The target is the tRNA nuclease CdiA C-terminal domain-containing protein from Adlercreutzia.

Target sequence: MKSKGVIIIEPGVDVWPHEERTAEALAASGMTVRFLRRQEGDHIRTPDVVVDGERWEMKSPQSSDMDKVRKTLRSALGQSRNIIFDSRRIKGVPDFKIERELRKQAEAIRQIRRLVFVNKKREVIDIK

Starting nanobody, numbered sequentially along the chain: EVQLVESGGGLVQAGGSLRLSCVASGIVDSLNFMAWYRQPPGNERDWVATIQNGGTAYADSVKGRFTVSRDNAKNTLYLQMNSLEPEDTATYYCWDSRRKIWGQGTLVTVSS

This is the structural model for those sequences.
Amino acid sequence: MKSKGVIIIEPGVDVWPHEERTAEALAASGMTVRFLRRQEGDHIRTPDVVVDGERWEMKSPQSSDMDKVRKTLRSALGQSRNIIFDSRRIKGVPDFKIERELRKQAEAIRQIRRLVFVNKKREVIDIK
Amino acid sequence: EVQLVESGGGLVQAGGSLRLSCVASGIVDSLNFMAWYRQPPGNERDWVATIQNGGTAYADSVKGRFTVSRDNAKNTLYLQMNSLEPEDTATYYCWDSRRKIWGQGTLVTVSS
Repeated sequence: MKSKGVIIIEPGVDVWPHEERTAEALAASGMTVRFLRRQEGDHIRTPDVVVDGERWEMKSPQSSDMDKVRKTLRSALGQSRNIIFDSRRIKGVPDFKIERELRKQAEAIRQIRRLVFVNKKREVIDIK
Repeated sequence: EVQLVESGGGLVQAGGSLRLSCVASGIVDSLNFMAWYRQPPGNERDWVATIQNGGTAYADSVKGRFTVSRDNAKNTLYLQMNSLEPEDTATYYCWDSRRKIWGQGTLVTVSS
């Protein structure tokens, strides 16, 4: 039996290619990912993301500096306590180091409710 | 140029069934990224169902009653609607998410 999810992009919503790739990994793991028009966003094209009925913030940073992981997570908290972190665009750092840093920061930042890591192998890992 | 044309709407009593069709005209390889939306009178257009490659998803309000399917050989998307309720009254639209085109809509009225 296959447990595939789907990706739903509401009409009129633009999705960046890296966001779509993140959503593909989530859908392959069985999640339904909806990209919705942002209700009250300003100056950001990033749509609201709903995964299995809950709002999430997707982050796919490019910096290889692990000191910036905390900043990325803090920025995401401005939008949602449920965070998806995708490492595909982080070059030169193996996923085990990124995962270790994410676990450290998830413990340190108690405001994070859920943290999901999408690694370079397209695996979906629950951190918190 | 691809155009989507819905059909199969009409008046039906509560508990009844309808099958909607959405036919794609023009040069079309496939209908792999398709959805149904509906617009109840005086309201915004709401998502109903999606079919994407091997997966489907449904709005909670229609799960178990509606089934989306497609026949790529006929360039047709279907929505089988069973156990219809007055709340299902709406204009139903098909949506091609890759080509970003809407159909013209087909009206479904469900009476008590």

All structures and binding effects here are computed, and none has been measured.

## Trial 1

With T to S at position 50, G to L at 55, W to F at 95 and K to R at 100, predicted affinity drops. Neither the starting nanobody nor this CDR2 and CDR3 variant docks convincingly, so no contacts explain the loss.

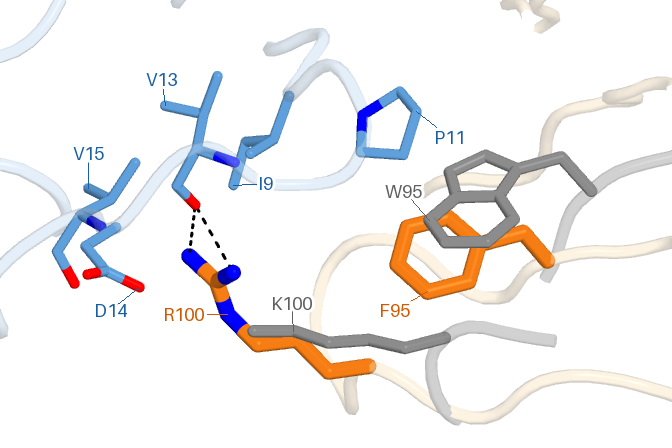
K100R and W95F with target I9, P11 and D14, showing old side chains in gray, new ones in orange and target residues in blue. These views use one predicted model apiece and draw its polar contacts as dashes; the description keeps to bonds found in a majority of the models.

## Trial 2

In this model, Q to I at position 52 with R to S at 98 appears to weaken binding. CDR2 loses an amide and CDR3 a charge, and the placement remains uncertain.

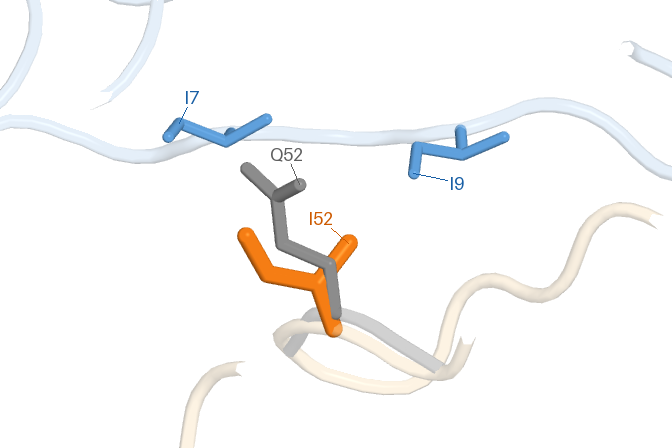
Q52I with target I7 and I9, the old binder overlaid on the new pose.

## Trial 3

The variant with T to A at position 50, Q to L at 52, G to Y at 55 and A to V at 57 is dropped for poorer predicted binding. This greasier CDR2 still finds no definite site.

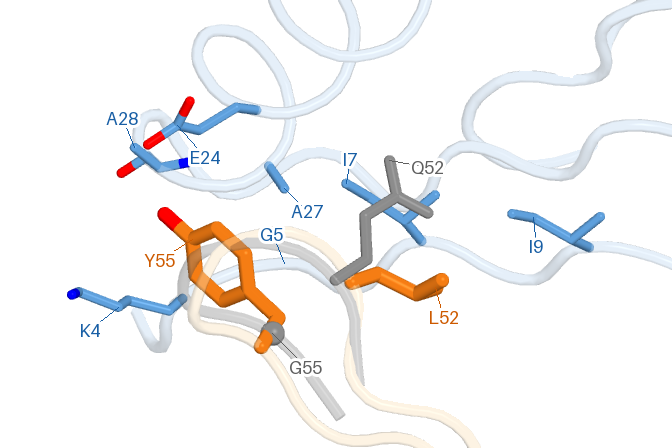
Q52L and G55Y with target K4, I7 and I9, the old binder overlaid on the new pose.

## Trial 4

A binder bearing Q to K at position 52 and W to H at 95 is expected to stick less well than the working design. It gains a charge and has a smaller CDR3 ring, but no dependable pose links either to the result.

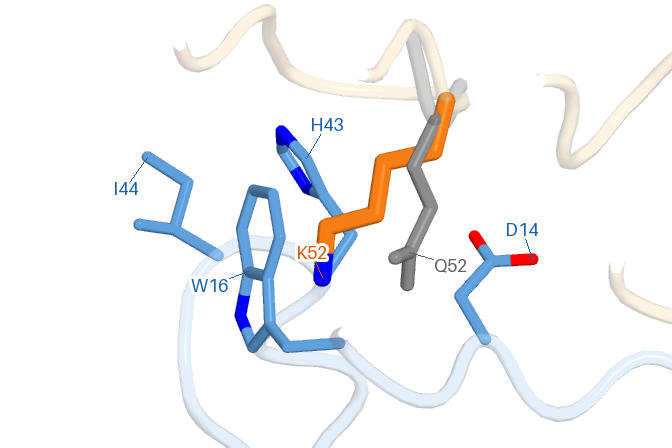
Q52K with target D14, W16 and H43, the old binder overlaid on the new pose.

## Trial 5

With Q to V at position 52 and W to I at 95, the modelled complex is likely looser. Both side chains become branched and aliphatic, and the interface stays unresolved.

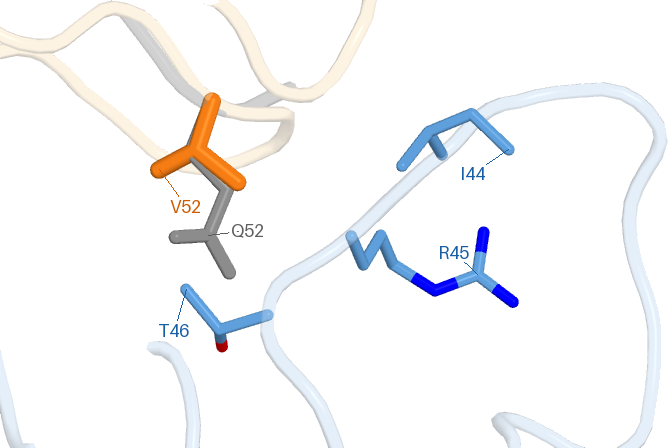
Q52V with target I44, R45 and T46, the old binder overlaid on the new pose.

## Trial 6

A to R at position 57 with W to I at 95 costs predicted affinity. Every variant lacking W95 has fared worse, though always with other substitutions and without trustworthy contacts.

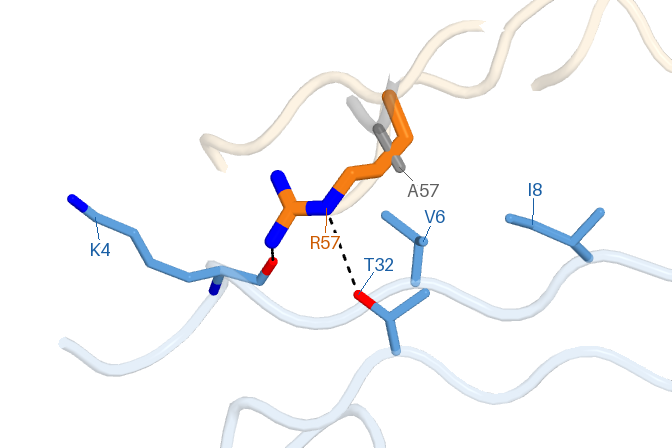
A57R with target V6, I8 and T32.

## Trial 7

In this model, T to K at position 56 with A to Y at 57 seems to leave a poorer binder. The larger CDR2 side chains bring no clear docking, and the starting sequence remains the working design.

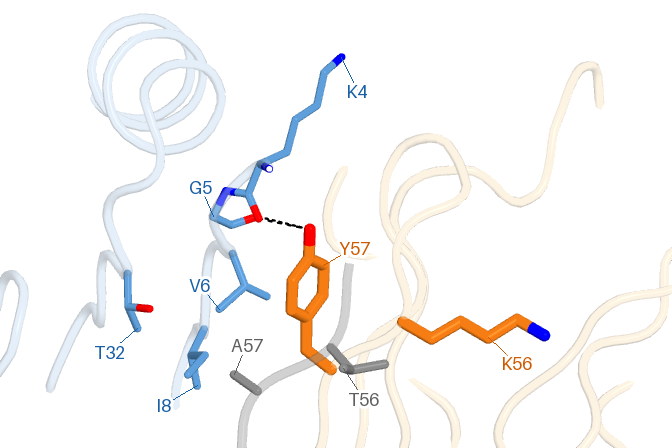
A57Y and T56K with target K4, V6 and I8.

## Trial 8

The variant with N to D at position 32, F to N at 33, T to N at 50 and N to G at 53 is a keeper, predicted to bind better. A credible pose now appears along the target strand from V6 to I9.

N33 in CDR1 hydrogen-bonds to the backbone of target I7, as does the unchanged Q52 in CDR2. N50 rests against target V6 and I8, while D32 and G53 make no lasting contact.

An exposed strand backbone offers hydrogen-bonding partners that an amide can use and a phenyl ring cannot. That makes N33 a plausible contributor, but the four substitutions are not separated. All carry forward into the working design.

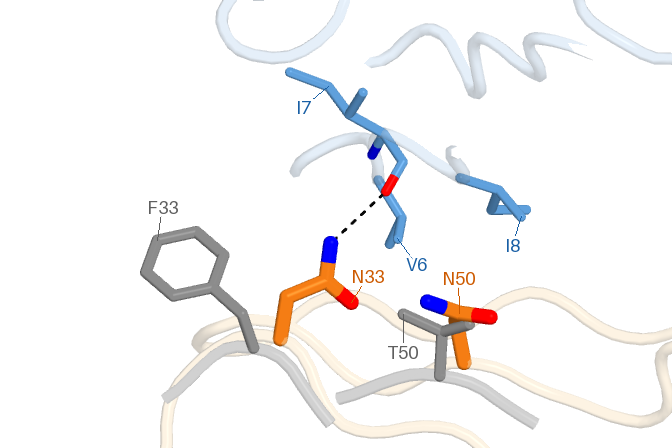
T50N and F33N with target V6, I7 and I8.

## Trial 9

The binder with T to Y at position 56 and A to S at 57 is predicted to stick far less well than the working design. T56 only grazes target V6, and A57 brushes V6, I8 and T32. The variant has no reliable pose, and such light contacts hardly explain so large a loss.

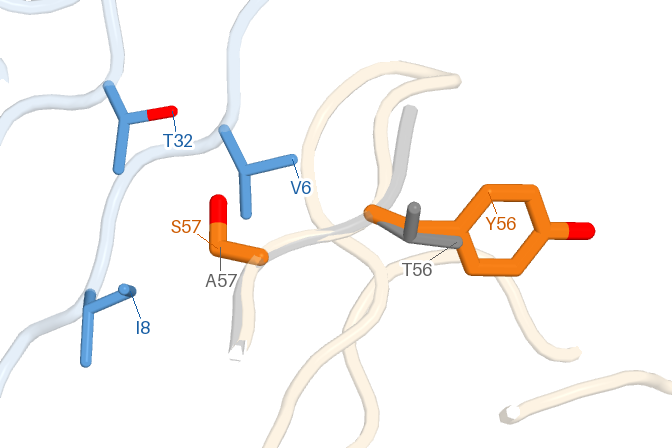
A57S and T56Y with target V6, I8 and T32, the variant overlaid on the earlier pose.

## Trial 10

With N to E at position 33, N to L at 50, Q to K at 52 and A to T at 57, the modelled complex is likely much looser. Both residues that bond to the target's I7 backbone become charged, which may suit that neutral site poorly. Leucine looks reasonable beside target V6 and I8, but with the docking now uncertain, its own effect is unknown.

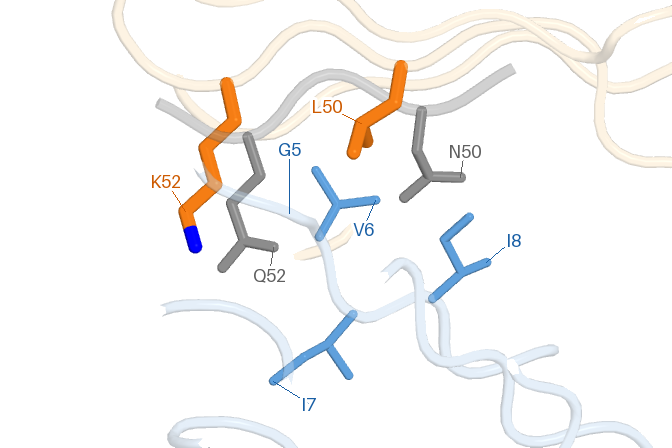
N50L and Q52K with target V6, I7 and I8.

## Trial 11

After Q to R at position 52 and G to Y at 55, predicted affinity falls sharply, and no clear pose survives. Arginine may fail to reproduce the bond from Q52 to target I7. Tyrosine could also crowd the spot where G55 skims target K4 and V6.

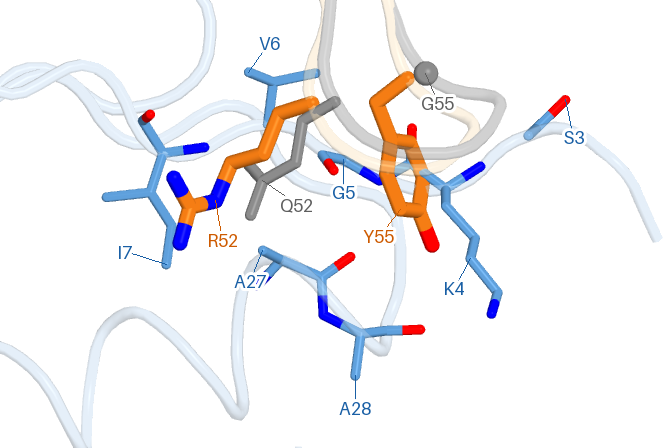
Q52R and G55Y with target K4, V6 and I7, the variant overlaid on the earlier pose.

## Trial 12

In this model, N to V at position 33, N to S at 50, G to L at 54 and G to A at 55 appear to weaken binding greatly. The placement becomes uncertain. Valine has no side-chain group to bond with target I7, and serine offers less surface to V6 and I8. G54 has no stable contact, but replacing two glycines may strain CDR2.

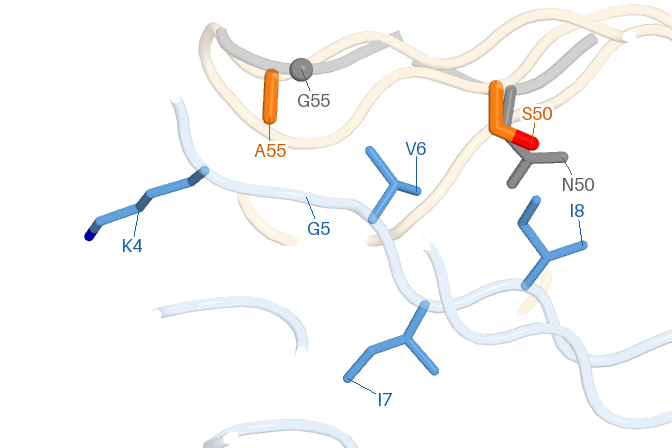
N50S and G55A with target K4, V6 and I8.

## Trial 13

The variant with N to R at position 33 and N to D at 50 is dropped, with far weaker predicted binding and no settled pose. Aspartate keeps asparagine's shape but would put a charge against hydrophobic target V6 and I8. The much longer arginine may also miss the bond to I7.

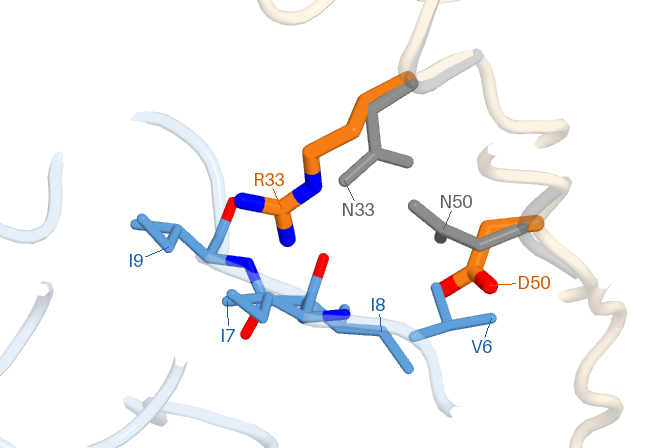
N33R and N50D with target V6, I7 and I8, the variant overlaid on the earlier pose.

## Trial 14

A binder carrying G to H at position 55 and T to K at 56 is expected to hold much more weakly than the working design. Light contacts with target K4 and V6 give way to uncertain docking, even with N33, N50 and Q52 retained. Added bulk, or a positive charge near K4, could be responsible.

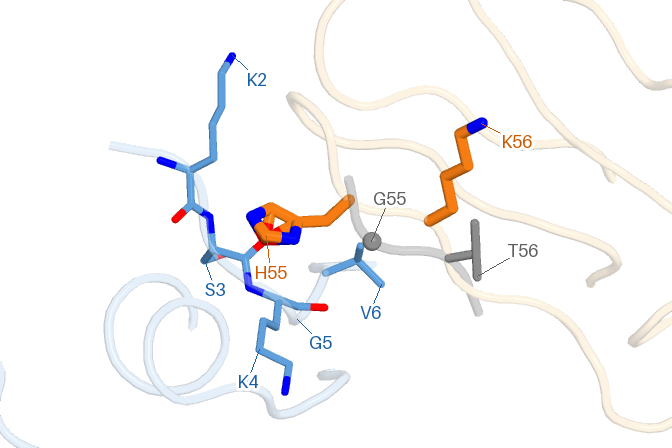
G55H and T56K with target K4, G5 and V6.

## Trial 15

With N to Y at position 50 and Q to L at 52, the computed complex is likely far looser, and its geometry is unclear. Tyrosine may be too large against target V6 and I8, while leucine lacks an amide to offer the backbone of I7.

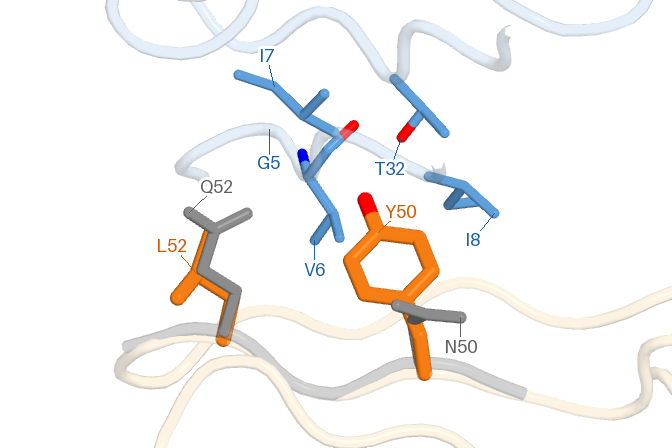
N50Y and Q52L with target V6, I7 and I8, the variant overlaid on the earlier pose.

## Trial 16

N to Q at position 50 with S to Q at 97 brings a large gain in predicted affinity. Q50 keeps the neutral amide and still lies against target V6 and I8. In CDR3, S97 has no persistent contact, whereas Q97 hydrogen-bonds to the backbone of target I7 and I9 and packs against I8 and I9.

Glutamine's extra reach, and an amide that both donates and accepts hydrogen bonds, seem well matched to this strand. The new contacts point to Q97, although neither substitution is tried alone. Both are kept.

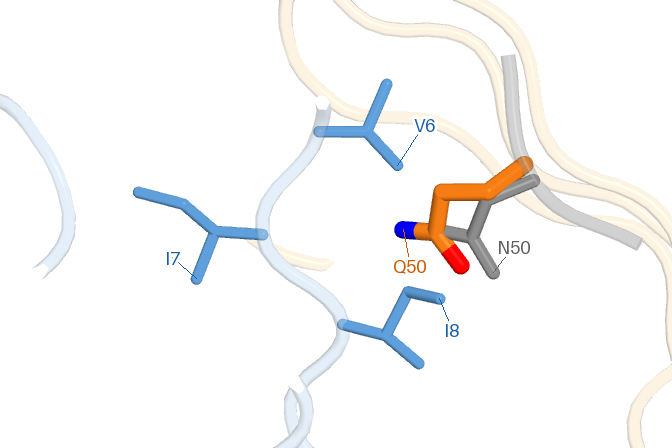
N50Q with target V6, I7 and I8.

## What this target wants

The best design overall comes from trial 16. It carries D32, N33, Q50, G53 and Q97, has a confidently modelled interface, and is predicted to bind far better than the start.

Final sequence: EVQLVESGGGLVQAGGSLRLSCVASGIVDSLDNMAWYRQPPGNERDWVAQIQGGGTAYADSVKGRFTVSRDNAKNTLYLQMNSLEPEDTATYYCWDQRRKIWGQGTLVTVSS

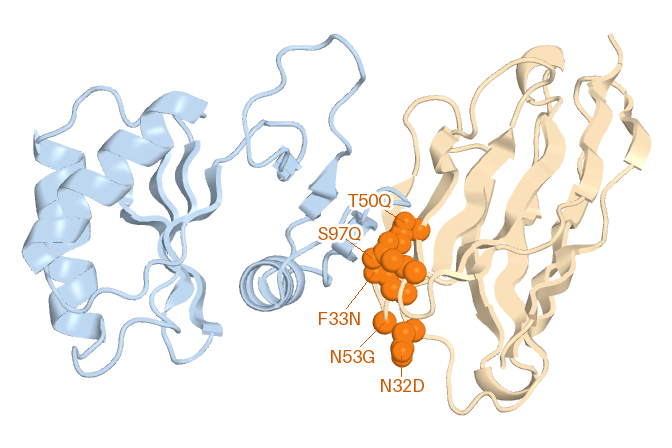
The final complex, with the target pale blue, the binder pale orange and side chains that differ from the start as orange spheres.

The predictions favor neutral amides along the target's V6 to I9 strand. Binder N33, Q52 and Q97 all bond to the backbone of I7, and Q97 also bonds to I9. Q50 covers target V6 and I8, with Q52 adding packing on V6.

Aromatic binder residues complete the interface. Framework W47 meets target I8 and R34, while framework Y37 and W102 join W95 of CDR3 against target P11.

The predictions argue against trading the amides at 33, 50 and 52 for charged or hydrophobic side chains, and against enlarging CDR2 positions 54 to 57. Since every trial combines substitutions, these cautions apply more firmly to the combinations than to any single residue.